# A nanobody against a DUF2604 domain

The target is a DUF2604 domain-containing protein from Hyphomicrobiales bacteria, and the sequence used may represent just one domain of it. Its binding site consists of a short helical stretch and the loops around it.

Target sequence: MKKPDKTSPEATAHATGSKNKVTLTIVVNGEPVSVEANLNAPLNTVITKALAESGNVGQPPENWELKDEAGNVLDASKKIGDLGLASGVKLFLSLKAGAAG

Starting nanobody: QVQLQESGGGLVQAGGSLRLSCTYSGQSSFGSNIGWFRQAPGKERETVATINLNIGSTQYADAVKGRFTISRDNAKDTVYLEMNSLKPEDTAVYYCASFYTISSTSAVYNWGQGTQVTVSS

In silico complex, binder last:
């Protein structure tokens, strides 16, 4: 959310930003990428960021899915905060079945 | 790996109060949801109360609303369940779990070992 004004200078400085963020470890093609994300953002924003940071540009983000270490596919439309993912959790980004073709 | 340790169970008279504690050690890289669940003999395990540590939201089973309170110690890695106005039907083994959700209908859990709560009439 973009702040419309500039009149509240000191309320913006402290702790608020760090409380609303988590850092996720996203493994793409065996390489971990650290992605900082806002708790209010949907998890799919992490897919876009991880692909950009890892240089994986051959397939659009919608062809990828995030899995946990056990292979469960996470619903990337959910807000990161609502999922209850802890900072430092490792997720695995891979192409959906049939997309690698 | 997160280790969950429940404490505070015991025998209490109906109408009494009890506070359960769930302490998790080490750095958690599993889930930021913590919940209390209970299982009475011959029954399935059921949700009692949950707290999302990322956003602070709480949920309660209908049977315990207004009597039980889940809370977090700001200084510690500890979650509490304060149980008031206890009834014999609250008798169960109470489990703490850490978890994260996968979808609207499913989650992945890491369970504690449980603590017995017995409410006598």

Both chains are numbered sequentially, so nanobody positions follow no antibody numbering scheme. The target's helix contributes G81, D82 and L83, and its loops supply L39, D68, N72 to D75, K78 and G84 to V89. The structures and binding effects described here are computed estimates, and only experiments could confirm them.

Each trial modifies the baseline, the best design so far. Swaps always refer to the nanobody.

## The surface around target D68 and L85

Trial 1, N54Q/Y100F, scores far below the starting design. In the baseline, CDR2 residue N54 rests against target L39 and hydrogen-bonds to the L85 backbone. CDR3 residue Y100 lies against target D68 and L85 and hydrogen-bonds to D68. The variant lengthens the amide and removes the hydroxyl, but it has no reliable modelled pose to show which matters.

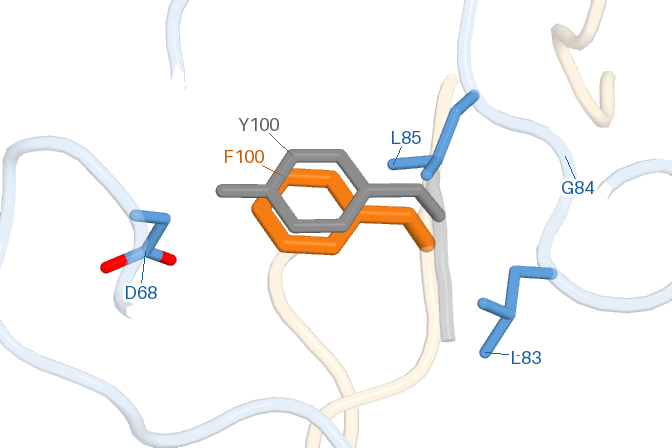
Y100F overlaid on the earlier pose near target D68 and L85, with the old side chain gray, the new one orange and target residues blue. Each close-up shows one of several predicted models, with close polar atoms joined by dashes; the text goes by what most predictions agree on, which may be fewer bonds.

With F30L/G31L/Y100K in trial 2, predicted affinity is much lower. CDR1 residues F30 and G31 originally only graze the target near A86. Lysine could in principle pair with target D68, but it lacks tyrosine's flat packing surface. The model cannot place this variant with confidence.

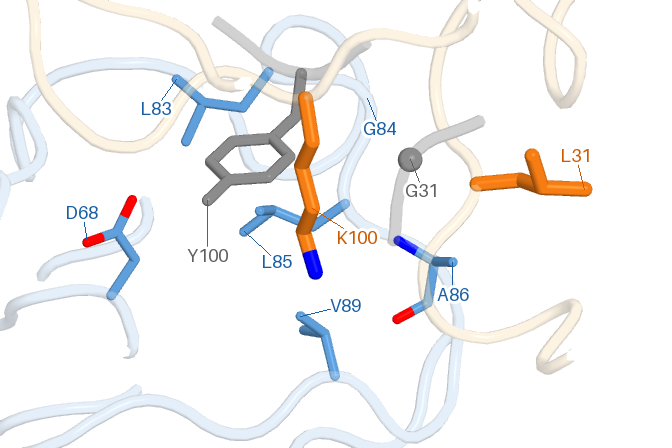
Y100K and G31L overlaid on the earlier pose, with target D68, L85 and A86.

Trial 3, N33L/Y100I, also underperforms badly in silico and yields no dependable pose. CDR1 residue N33 hydrogen-bonds to the target's L83 backbone in the baseline. Neither new side chain can form hydrogen bonds, so two polar links are given up at once, and their costs cannot be separated.

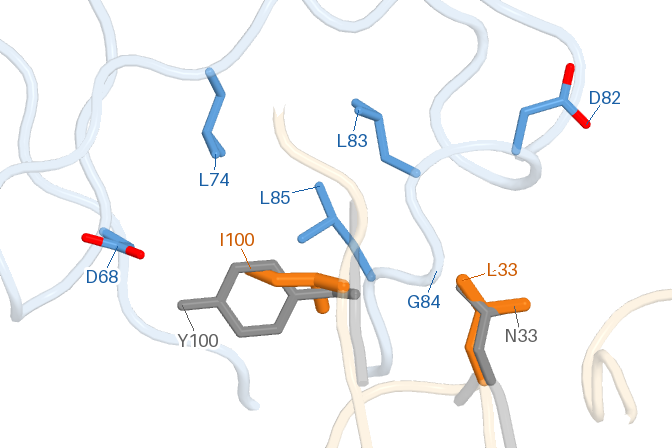
Y100I and N33L, with target D68, L83 and L85.

## The backbone from target L83 to A86

Trial 4, S32A/T101K, scores far above the starting design and becomes the baseline. In CDR1, A32 keeps serine's backbone hydrogen bond and packing with target G84, and adds packing against A86. In CDR3, K101 keeps threonine's backbone bond and packing with target L83. A small nonpolar side chain may suit the surface by G84, but the pose also shifts, and neither swap can take the credit alone.

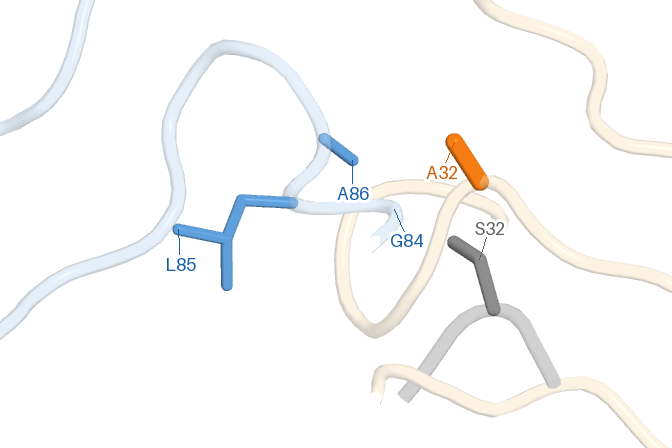
S32A beside target G84, L85 and A86.

N54S/S103G/V108K, in trial 5, is expected to be a much weaker binder. S54 loses the bond to the target's L85 backbone and only brushes L39, while nanobody A32 loses its packing on A86. CDR3 positions 103 and 108 are marginal contacts before and after, so the shortened side chain at 54 is the likeliest cause.

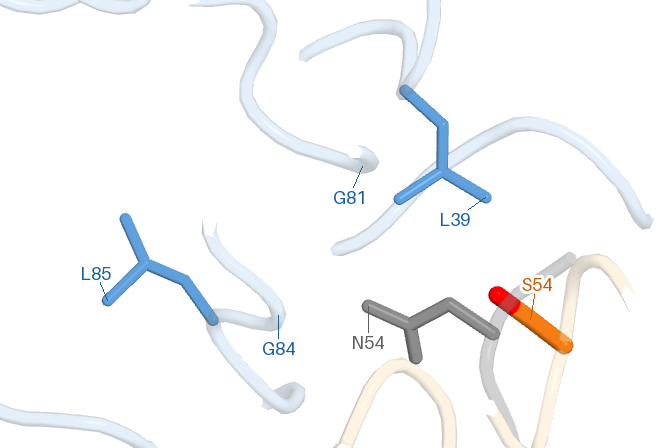
N54S, with target L39, G84 and L85.

## CDR3 along target D68 to K78

Trial 6 makes Y100R alone, and the variant is far less likely to bind, by the model. No credible pose emerges. Although arginine offers both hydrogen-bond donors and a charge complementary to target D68, these apparently cannot replace a ring that lies against D68 and L85.

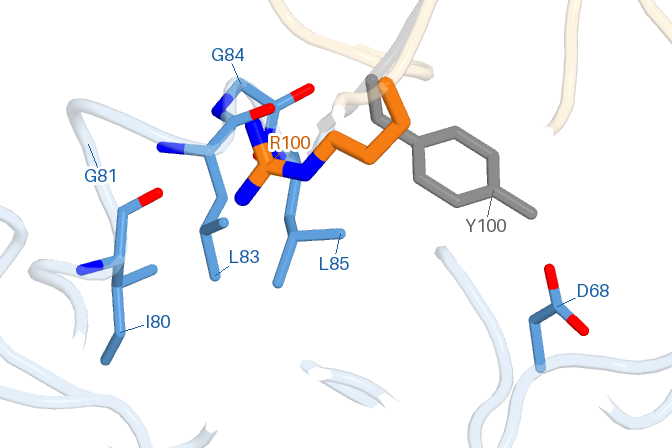
Y100R overlaid on the earlier pose, with target D68, L83 and L85.

In trial 7, G31I/I102N/S103N scores well below the baseline, again without a trustworthy pose. Nanobody I102 normally packs against target N72 and L74 and makes a backbone hydrogen bond with D75. Asparagine may be too polar for that packing, though added bulk at the lightly touching positions 31 and 103 could also contribute.

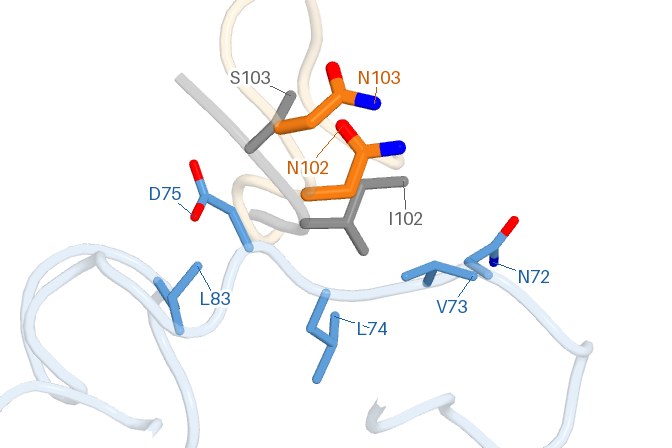
I102N and S103N, with target N72, L74 and D75.

Y100F by itself, in trial 8, has a much lower predicted affinity. F100 still packs against target D68 and L85, but the hydrogen bond to D68 disappears and the pose shifts. Since the side chains differ only by a hydroxyl, that group probably helps fix the nanobody in position. This swap could account for the result of trial 1.

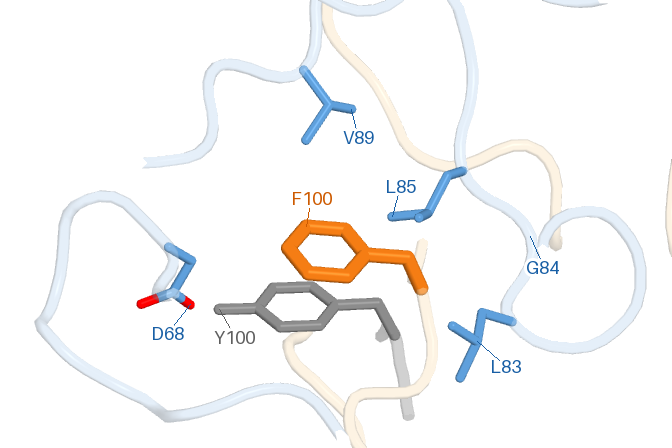
Y100F, with target D68, L85 and V89.

Trial 9, S104V, underperforms in silico. In the starting design, S104 hydrogen-bonds to target K78, but in this baseline it makes only glancing contact, as does valine. The contacts do not explain the decline.

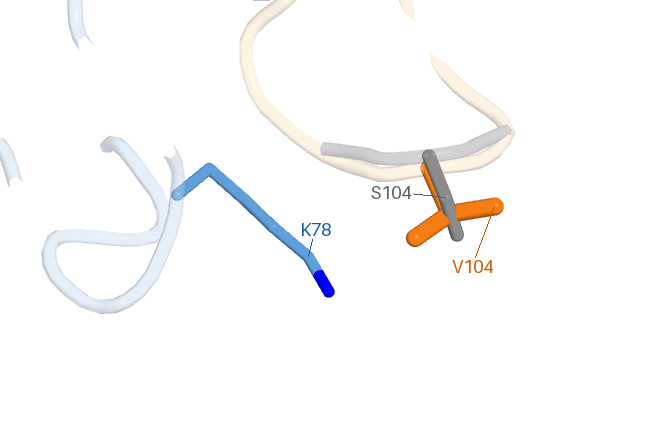
S104V near target K78, with the old binder overlaid on the new pose.

## The target helix and neighbouring L39

N33Y/I55G, in trial 10, is expected to bind far more weakly and cannot be placed reliably. Tyrosine replaces the small amide bonded to the target's L83 backbone and may crowd the helix. Glycine removes a CDR2 side chain that lightly touches target L39, G81 and D82, and may loosen the loop.

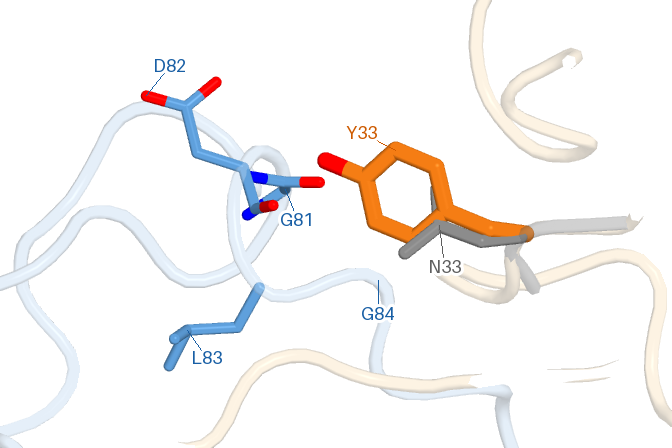
N33Y overlaid on the earlier pose, with target G81 to G84.

Trial 11, N54G/V108I, scores far below the baseline. G54 loses the bond to target L85 and most contact with L39, while I108 has no consistent target contact. The pose shifts: nanobody F30 now packs against L39, and A32 loses its bond to G84 and its packing on G84 and A86. As in trial 5, the result suggests that position 54 needs enough side chain to reach L39.

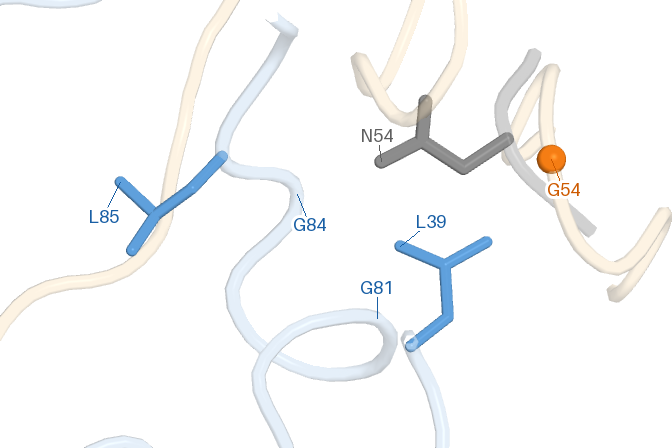
N54G, with target L39, G84 and L85.

## The flanks at target N72 and A86

Trial 12, S29I/I102Y, scores about level with the baseline and is not kept. Y102 preserves the packing on target N72 and L74 and the backbone bond with D75, and adds a hydrogen bond to N72. CDR1 position 29 remains peripheral. Nanobody Y100 gains packing on V89 while A32 loses it on A86, so gains and losses may cancel.

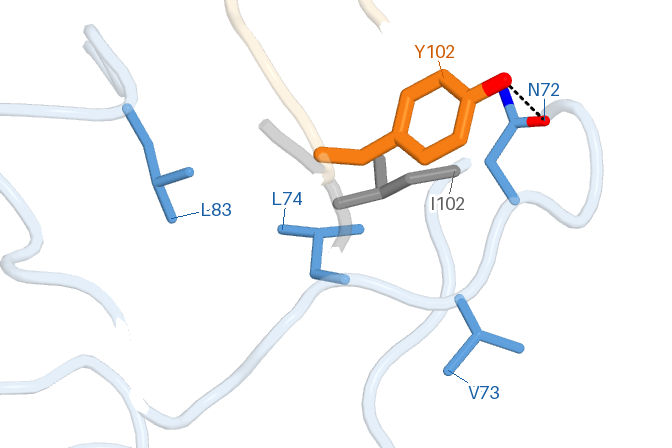
I102Y, with target N72, V73 and L74.

With A32D in trial 13, the nanobody is much less likely to bind, by the model, and has no convincing pose. A32 sits tightly against target G84 and A86, with its backbone bonded to G84. A carboxylate there would probably be shielded from water without a positive partner.

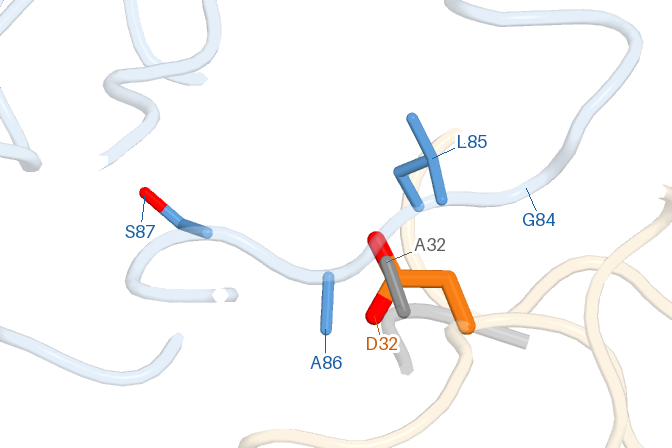
A32D, with target G84 to S87.

## CDR2 over target G81 and G84

Trial 14, N52D/Y100F, underperforms heavily in silico, with no reliable pose. Nanobody N52 hydrogen-bonds to the target's G81 backbone, and aspartate cannot donate a bond to a carbonyl as an amide can. However, Y100F is already costly alone, so the effect of N52D is uncertain.

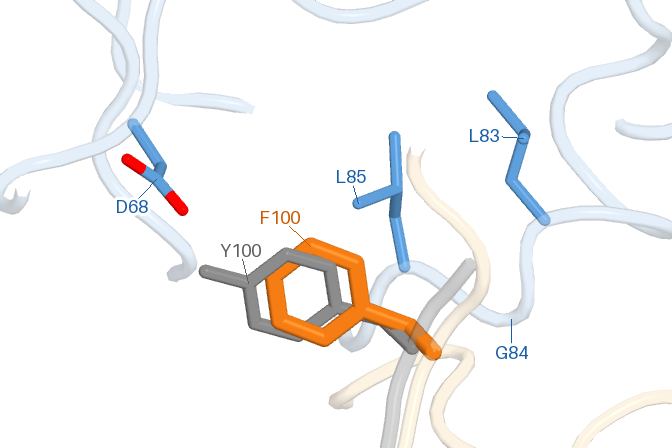
Y100F overlaid on the earlier pose, with target D68 and L85.

Predicted affinity is also far lower for N52L/N54S in trial 15. Leucine cannot maintain the bond to target G81, and serine at 54 previously fell short of packing on L39. Weakening both CDR2 contacts plausibly explains why the model finds no secure pose.

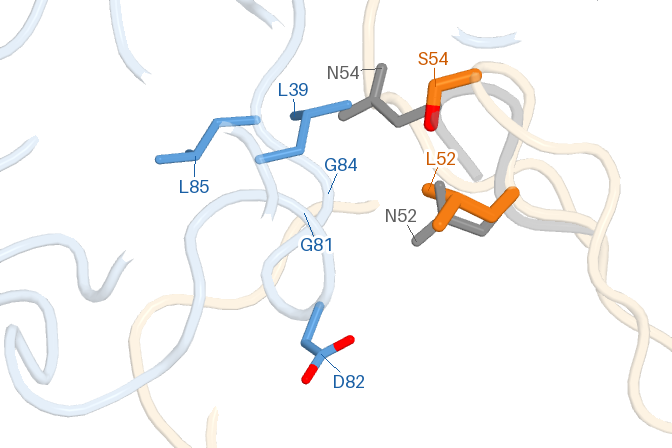
N52L and N54S overlaid on the earlier pose, with target L39, G81 and L85.

Trial 16, N54L, outperforms the baseline in silico and is carried forward. Leucine gives up the hydrogen bond to target L85, but keeps the packing on L39 and adds packing on G84. The gain comes even though nanobody A32 no longer packs on A86. Filling this space with nonpolar bulk seems more valuable than the bond, consistent with the results for serine and glycine.

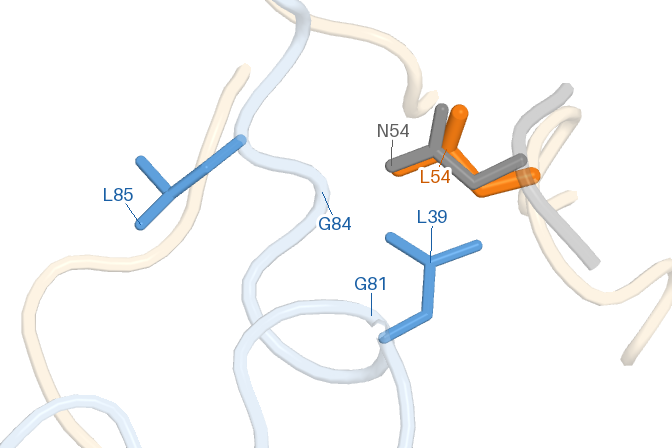
N54L, with target L39, G84 and L85.

## Target G81 to G84 and the L74 patch

N33I/I55L/G56D, in trial 17, is expected to be a stronger binder and becomes the baseline. I33 trades the hydrogen bond to the target's L83 backbone for packing on G84. L55 packs on target G81 as isoleucine did, and position 56 stays without a steady target contact. Covering the exposed glycine may help, echoing N54L, but no variant isolates these swaps.

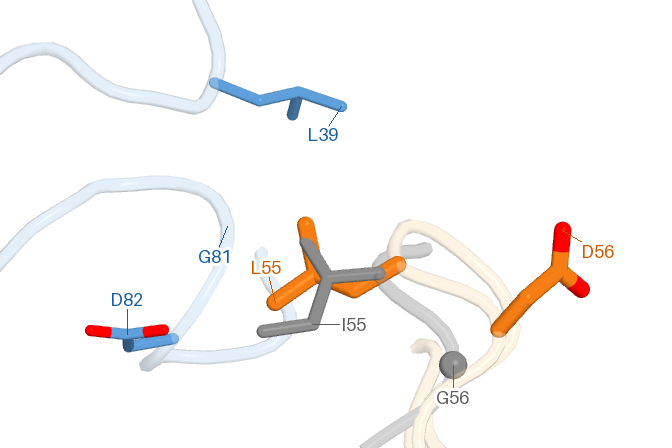
I55L and G56D, with target L39, G81 and D82.

Trial 18, I33Q/I102Y, scores below this baseline. Q33 hydrogen-bonds to the target's D82 backbone but loses the packing on G84. Y102 retains isoleucine's contacts with target N72, L74 and D75. Because I102Y was part of a neutral result in trial 12, the lost packing at 33 is the more likely cause.

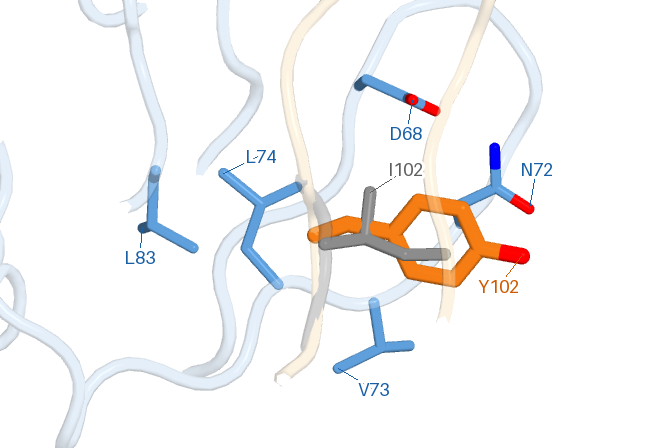
I102Y, with target N72, V73 and L74.

In trial 19, predicted affinity is far lower for A32F/I33Y/I102L, which has no dependable pose. Two aromatic rings replace smaller side chains packed against target G84 and probably overcrowd it. The change to leucine at 102, beside target N72 and L74, is conservative, but its separate effect is unknown.

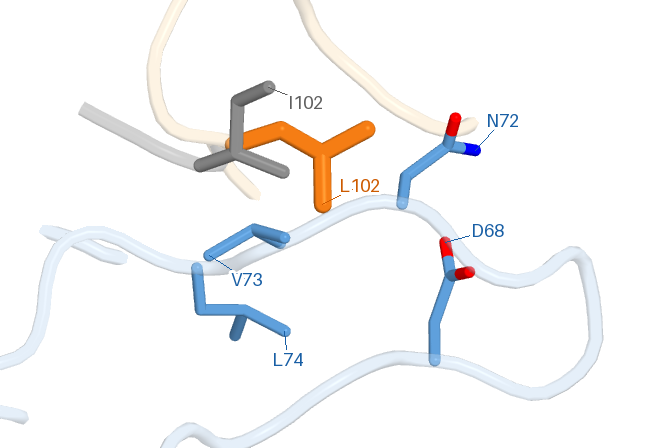
I102L, with target N72, V73 and L74.

## What this target wants from a binder

The best design comes from trial 17 and carries S32A/N33I/N54L/I55L/G56D/T101K. It scores far above the starting nanobody, and its interface is predicted with confidence.

Final sequence: QVQLQESGGGLVQAGGSLRLSCTYSGQSSFGAIIGWFRQAPGKERETVATINLLLDSTQYADAVKGRFTISRDNAKDTVYLEMNSLKPEDTAVYYCASFYKISSTSAVYNWGQGTQVTVSS

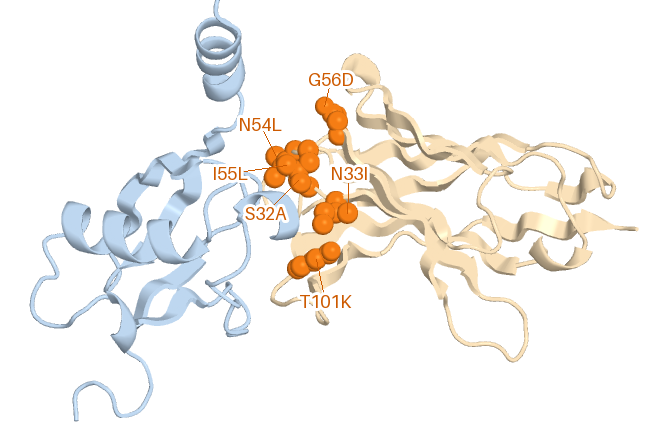
The final complex, with the target pale blue, the nanobody pale orange and side chains that differ from the start as orange spheres.

The predictions favor a binder that pairs with the target's exposed backbone and covers its glycines with nonpolar side chains. The backbones of nanobody S28, A32, K101 and I102 hydrogen-bond to those of target G88, G84, L83 and D75, respectively. Around target G84, the favored arrangement is a small residue at 32, isoleucine at 33 and leucine at 54, which also reaches L39. Leucine at 55 covers target G81.

The clearest predicted requirement is tyrosine at 100, which bonds to target D68 and packs against D68, L85 and V89. The N52 amide, bonded to target G81, appears worth keeping, although it is never changed alone. Position 102 appears to suit a sizeable side chain, such as isoleucine or tyrosine, against target N72 and L74.

The predictions disfavor replacing Y100, even with phenylalanine or a positive residue, and placing aspartate at 32. With less certainty, because other swaps accompany them, they also argue against aromatic rings at 32 or 33 and very small side chains at 54.